Designing a minibinder for a STAS domain protein

The target is a STAS domain-containing protein from Pseudomonadota, possibly one domain of a longer chain. Its site is mostly helical, with nonpolar side chains, small residues and scattered charges. The binder has 64 residues in three helices. All structures and binding effects here are predicted by computation, not measured.

Target sequence: MIALEGDVLRVSGAMRLPEAGALRDKGLALLKSARSIDLSGVNDVDSSAIAVLLAWERASVGPGGPLPVTGAPAGLTSLARLYEVSSFCGLDAEASVAS

Starting binder: SEEEEERREREEKEIIEDFYTDVLKRIKNPELKKKLEDIFDEGDKSGGAEELMEKLEEAHENAQ

This is the structural model for those sequences.
């Protein structure tokens, strides 16, 4: 499931290859109005989730950098670290806020 | 339906191409970069997107 709730793009369920194309396309249509991405409802991911996040962030990059991602499951952050793309996926935003 | 499957297959191929372009170009570790490039070369020649995802998942598990 993917929906814009206020200015937050919210995703729930699986972000795996069978879902990836629809998630990418639906998110691209909604991101124009989003200021952040909430993945706290996501319970299953594979490497396609990284591609989806990068496609979303590539389309939405502005002067403030990529949109922050909150609630990402550990599997997703582990993949982003493995592929060295955490900053491009908006996953580093929580670290900068913490400082 | 056949129309839905064709759209899904096309969308999956686009996802894989985006991954190749956006991820592999940014990887700094030369061993990981080569491993991923080899996985993509094999998937492009013989397998579909599902086989590629399985190989990527194996690489992730082995890296942990």

Mutated residues always belong to the binder, and the partners they touch belong to the target. Each variant is built on and compared with the current lead, initially the starting binder.

What happens with glutamine in place of Ile15, tyrosine for Asp18, lysine for Ala49 and isoleucine for Met53? Ile15 rests on target Ala20, Gly21, Arg24 and Ser48, Asp18 pairs with Arg24 and Arg58, and Ala49 and Met53 touch Leu17.

Result: A large predicted loss, with no reliable binding arrangement. Polar groups at nonpolar contacts may be responsible, but no mutation can be singled out.

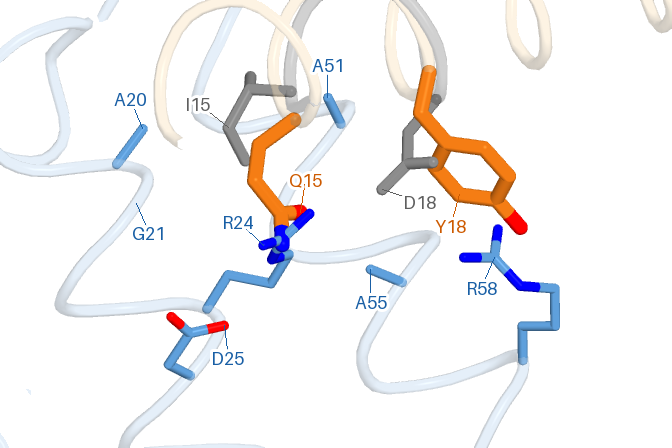
Gln15 and Tyr18 overlaid on the earlier pose near target Gly21, Arg24 and Arg58, with old side chains gray, new ones orange and target residues blue. Only one of the repeated predictions is pictured each time, with dashes for its possible hydrogen bonds; the discussion ignores those that don't recur across predictions.

How does aspartate in place of Glu11 fare alongside serine for Val23, alanine for Ile27 and glutamate for Gln64? Glu11 lies near the like-charged target Asp25, Val23 and Ile27 touch Tyr83, and Gln64 hydrogen-bonds to Ser78.

Result: The prediction is about level. Asp11 still faces Asp25, Glu64 approaches Glu84, and Ser23 and Ala27 lose Tyr83. The binder shifts, and fresh contacts from its Ile16 and Phe19 may compensate.

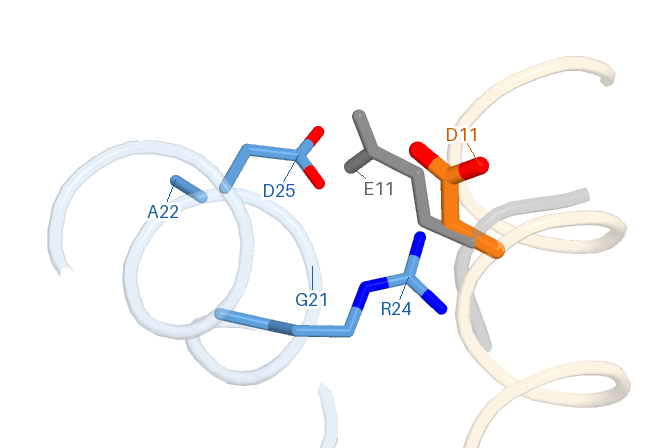
Aspartate replacing Glu11, near target Arg24 and Asp25.

What about glycine in place of Glu12 and methionine for His60? Glu12 touches target Leu17, while His60 hydrogen-bonds to Ser78 and lies against Leu79 and Leu82.

Result: Predicted affinity hardly moves. Gly12 only grazes Leu17, and Met60 meets Leu82 and Tyr83, suggesting that nonpolar packing can stand in for the hydrogen bond.

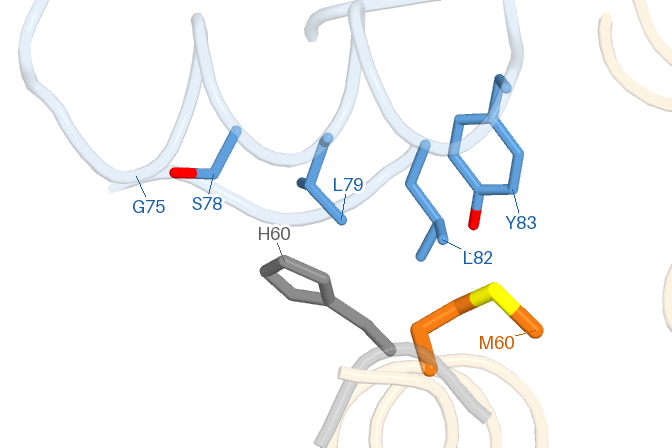
Methionine replacing His60, near target Ser78, Leu82 and Tyr83.

What follows from leucine in place of Glu14, valine for Ile15, glutamine for Lys28 and glutamate for Leu36? Glu14 forms a salt bridge with target Arg24, Ile15 sits by Gly21, the Lys28 backbone bonds to Glu84, and Leu36 touches Tyr83.

Result: The variant scores far below the current lead and finds no dependable pose. The missing salt bridge, a shorter side chain at 15 and a charge beside Tyr83 could each contribute.

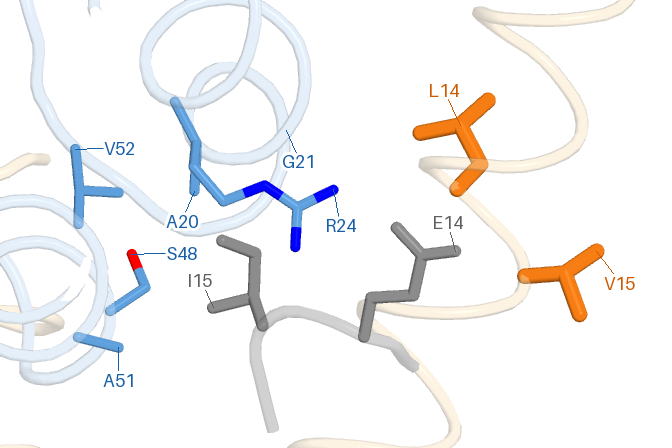
Val15 and Leu14 overlaid on the earlier pose, near target Ala20, Arg24 and Ser48.

How does the binder respond to leucine in place of Asp22 and proline for Lys28? Asp22 touches target Leu54 and pairs with Arg58, and Lys28 bonds to Glu84 through its backbone.

Result: There is no clear predicted change. Leu22 lies against Leu54, Ala55 and Arg58, and Pro28 against Glu84. Added packing apparently balances the lost polar bonds.

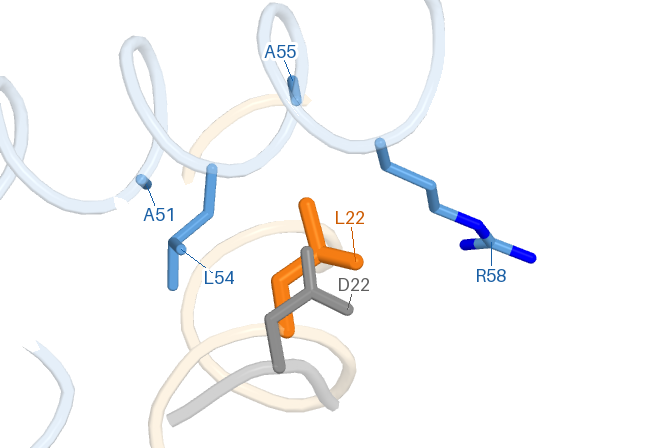
Leucine replacing Asp22, near target Leu54, Ala55 and Arg58.

What does histidine in place of Glu11 do, together with isoleucine for His60? The glutamate sits near target Asp25, and His60 contacts Ser78, Leu79 and Leu82.

Result: The two designs roughly tie in the prediction. His11 touches Gly21 and hydrogen-bonds to Asp25, while Ile60 meets Leu82 and Tyr83. Binder Leu36 and Leu56 lose contacts, perhaps cancelling any benefit.

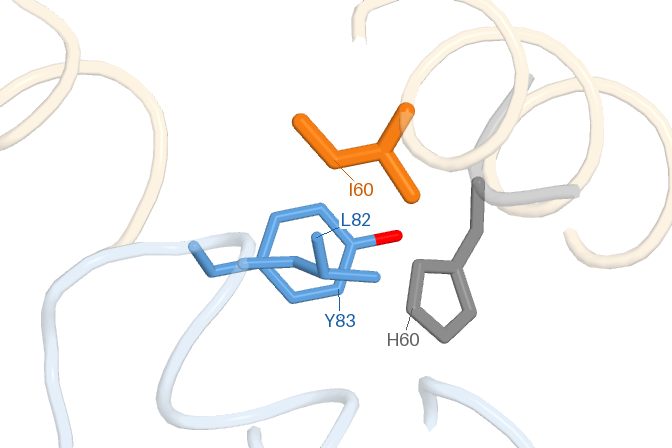
Isoleucine replacing His60 near target Leu82 and Tyr83, with the old binder overlaid on the new pose.

What comes of aspartate in place of Glu14, glutamate for Asp18, tyrosine for Phe19 and glycine for Ala63? Both acids pair with target Arg24, Phe19 packs against Ser47 and Tyr83, and Ala63 brushes Leu82.

Result: Predicted affinity decreases sharply, and no convincing complex forms. The charges are preserved, so side-chain reach, the added hydroxyl or a looser helix may matter.

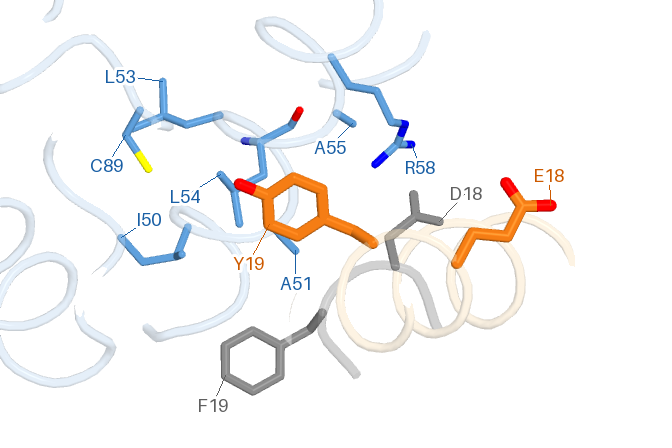
Tyr19 and Glu18 overlaid on the earlier pose, near target Ile50, Leu54 and Arg58.

What is the effect of tyrosine in place of Glu11 and proline for Glu12? These glutamates neighbor target Asp25 and Leu17, respectively.

Result: The variant scores about even with the current lead. Tyr11 covers Gly21 and Ala22 and hydrogen-bonds to Asp25, and Pro12 keeps Leu17, though binder Ile15 loses Arg24. Relieving the charge repulsion seems to achieve little.

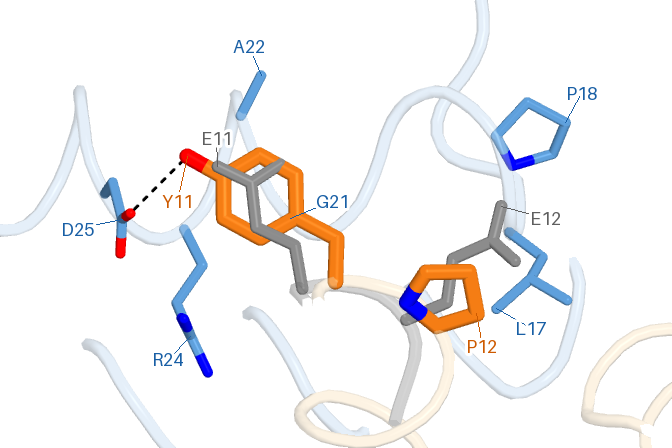
Tyr11 and Pro12, near target Leu17, Gly21 and Asp25.

How does leucine perform in place of both Glu11 and His60? Again, the first adjoins target Asp25, and the second contacts Ser78, Leu79 and Leu82.

Result: Predicted binding is essentially unchanged. Leu11 touches Gly21, and Leu60 reaches Leu82 and Tyr83. Both positions appear tolerant, and the starting binder remains the current lead.

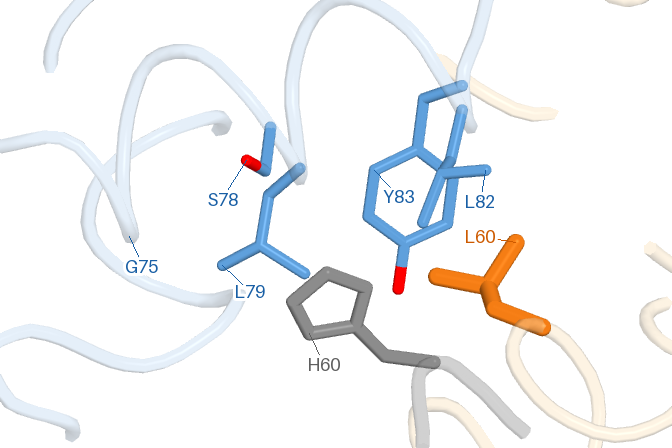
Leucine replacing His60, near target Leu79, Leu82 and Tyr83.

What happens with glycine in place of both Glu12 and Asp22, isoleucine for Asp18 and phenylalanine for Met53? Glu12 touches target Leu17, both aspartates pair with Arg58, Asp18 also with Arg24, and Met53 spans Leu17, Asp46, Ser47 and Ser48.

Result: The variant comes out ahead in the prediction and becomes the current lead, carrying all four mutations forward. Ile18 settles on Ala51 and Ala55, Phe53 covers Leu17, Ser47 and Ser48, and the glycines make little or no contact. Burying nonpolar surface may outweigh the lost salt bridges, although no mutation is isolated.

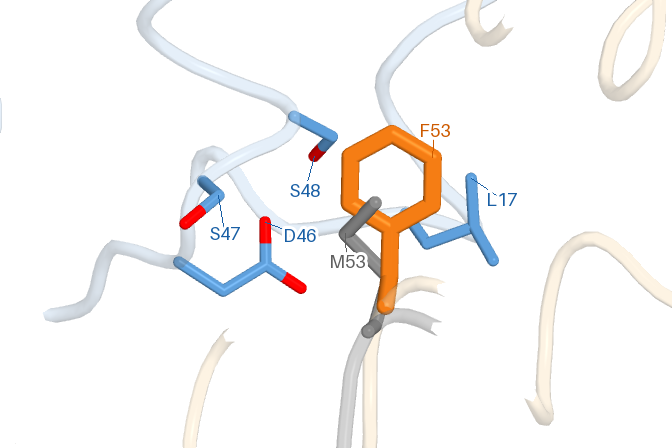
Phenylalanine replacing Met53, near target Leu17, Ser47 and Ser48.

What about leucine in place of Glu14, isoleucine for both Lys28 and Leu32, and proline for Phe53? The old residues contact target Arg24, Glu84, Leu82 and the patch around Leu17, respectively.

Result: This is a far poorer predicted binder, without a trustworthy pose. Proline removes the aromatic ring and probably disturbs the third helix, and the salt bridge to Arg24 is sacrificed too.

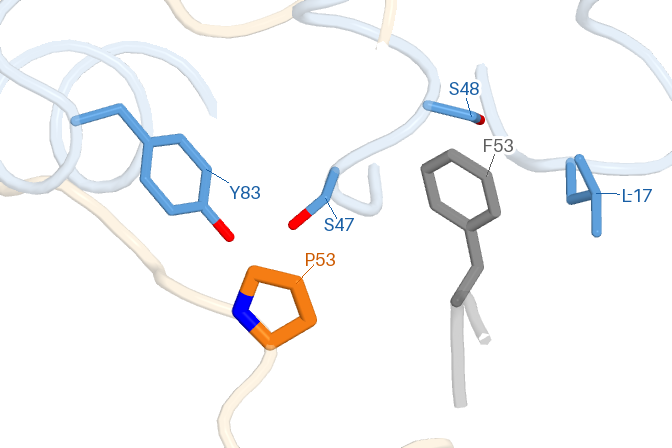
Pro53 overlaid on the earlier pose, near target Leu17, Ser47 and Ser48.

How does isoleucine in place of Glu14 fare with phenylalanine for Leu56? Glu14 pairs with target Arg24, and Leu56 rests on Ser47.

Result: Predicted affinity decreases. Ile14 only skims Arg24, Phe56 scarcely reaches Tyr83, and binder His60 loses Ser78 and Leu79. Either the lost ion pair or the bulky ring could be the cause.

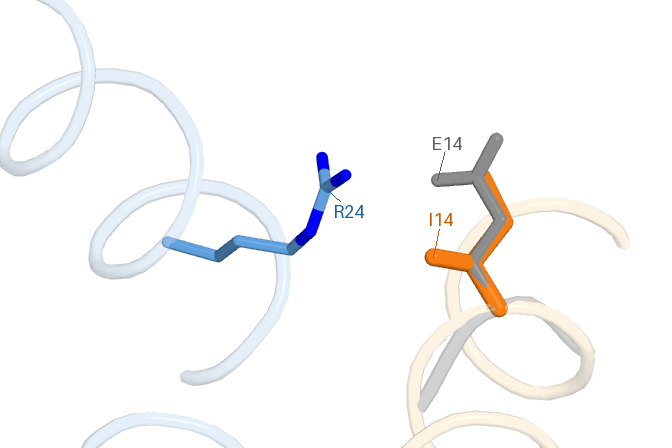
Isoleucine replacing Glu14, beside target Arg24.

What follows from alanine in place of both Arg8 and Gly43, proline for Leu56 and lysine for His60? Arg8 brushes target Pro18, Gly43 has no lasting partner, Leu56 touches Ser47, and His60 bonds to Ser78.

Result: The variant comes out behind in the prediction. Neither alanine holds a contact, Pro56 meets Val45, Gly75 and Leu79, and Lys60 only grazes Leu82. Proline may distort the helix, and lysine may suit this nonpolar patch poorly.

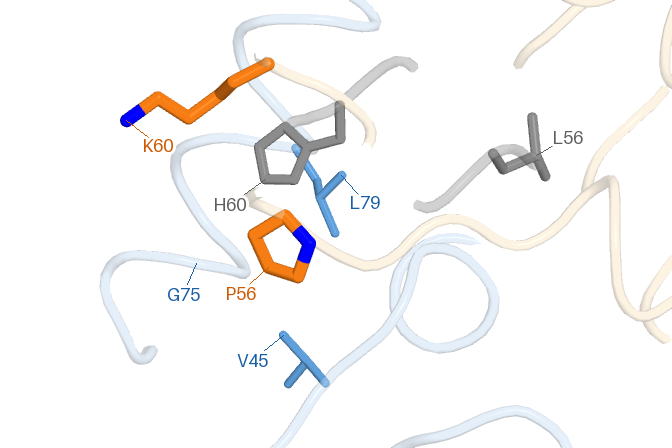
Pro56 and Lys60 near target Val45, Gly75 and Leu79, with the old binder overlaid on the new pose.

What does alanine in place of Ile16 do, together with valine for Ala59? Neither old residue consistently touches the target.

Result: A large predicted gain makes this the current lead, and both mutations are kept. Ala16 stays clear of the target and Val59 just brushes Leu82, so their contacts do not explain it. Binder Ile15 regains Gly21 and Arg24, and Phe19 reaches Ile50, suggesting that the helices seat better.

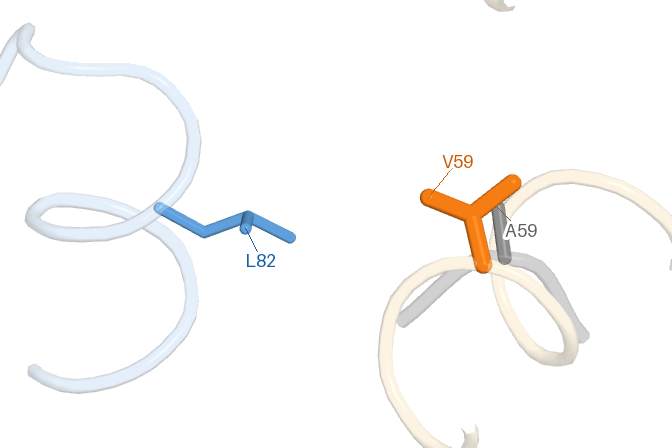
Valine replacing Ala59, near target Leu82.

What comes of leucine in place of both Val23 and Glu50, asparagine for Arg26 and tyrosine for Gln64? Val23 touches target Tyr83, Glu50 touches Leu17, Arg26 lies along Val85 and Phe88, and Gln64 skims Ser78.

Result: The variant scores far below the current lead. Both leucines keep their partners and Leu23 adds Val85, but Asn26 hardly reaches the target and Tyr64 makes no lasting contact. Binder Asn29 also loses its backbone bond to Glu84. Losing arginine's long side chain is one plausible cause.

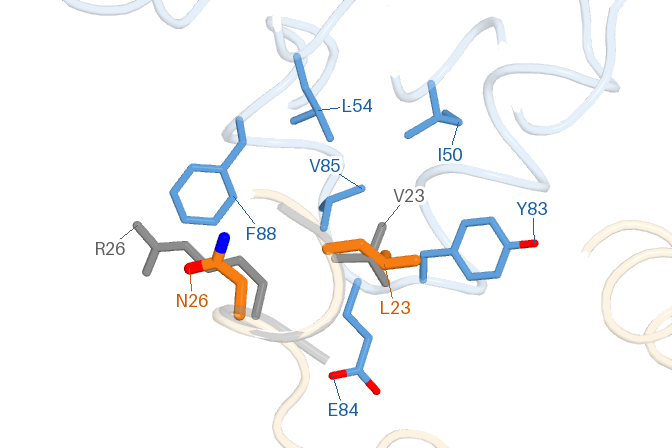
Leu23 and Asn26, near target Tyr83, Val85 and Phe88.

How does the binder respond to aspartate in place of Ile18, methionine for Ile27, tyrosine for Leu36 and asparagine for Glu54? Ile18 packs against target Arg24, Ala51 and Ala55, Ile27 and Leu36 touch Tyr83, and Glu54 has no regular partner.

Result: The predicted loss is large. Asp18 pairs with Arg24 but sets a charge against the two alanines, which is probably costly. Met27 and Tyr36 keep Tyr83 and Asn54 stays free, while binder Phe19 loses Ser47 and Ile50. The blame may be shared.

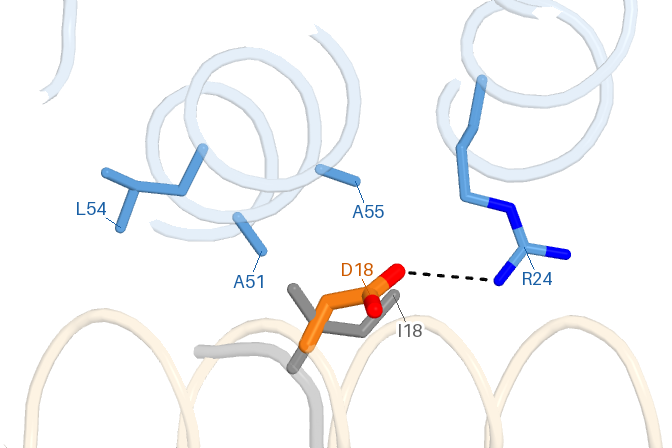
Aspartate replacing Ile18, near target Arg24, Ala51 and Ala55.

The best design therefore carries Gly12, Ala16, Ile18, Gly22, Phe53 and Val59. It is a far better predicted binder than the start, with a confidently modelled interface.

Final binder: SEEEEERREREGKEIAEIFYTGVLKRIKNPELKKKLEDIFDEGDKSGGAEELFEKLEEVHENAQ

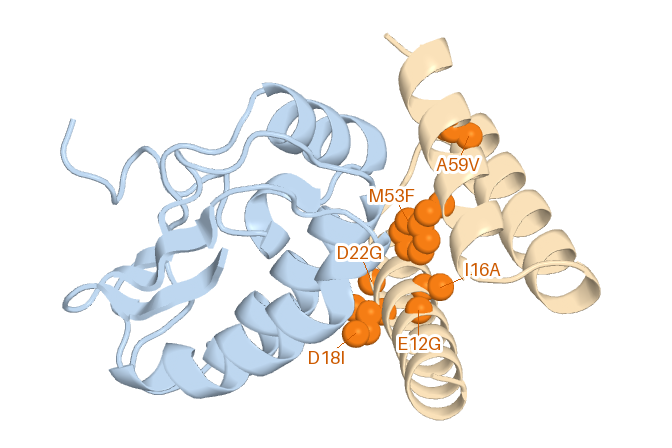
The final complex, with the target pale blue, the binder pale orange and side chains that differ from the start as orange spheres.

For this target, the predictions favor mainly nonpolar packing, though every mutation was tested in combination. Binder Ile15 fits against target Ala20 and Gly21, Ile18 against Ala51 and Ala55, Phe19 against Ile50 and Tyr83, and Phe53 against Leu17, Ser47 and Ser48. Binder Leu32, Leu36 and Leu56 add aliphatic contacts, Arg26 reaches target Val85 and Phe88, and the loop backbone bonds to Glu84. Alanine at 16 with valine at 59 is favored despite little direct contact.

Binder position 11 accepts varied side chains, and position 60 accepts histidine or an aliphatic residue. Glu14 is best retained, since every variant replacing it falls behind. The predictions also discourage proline within the third helix, polar or smaller residues at 15, a charge at 18 and a short side chain at 26.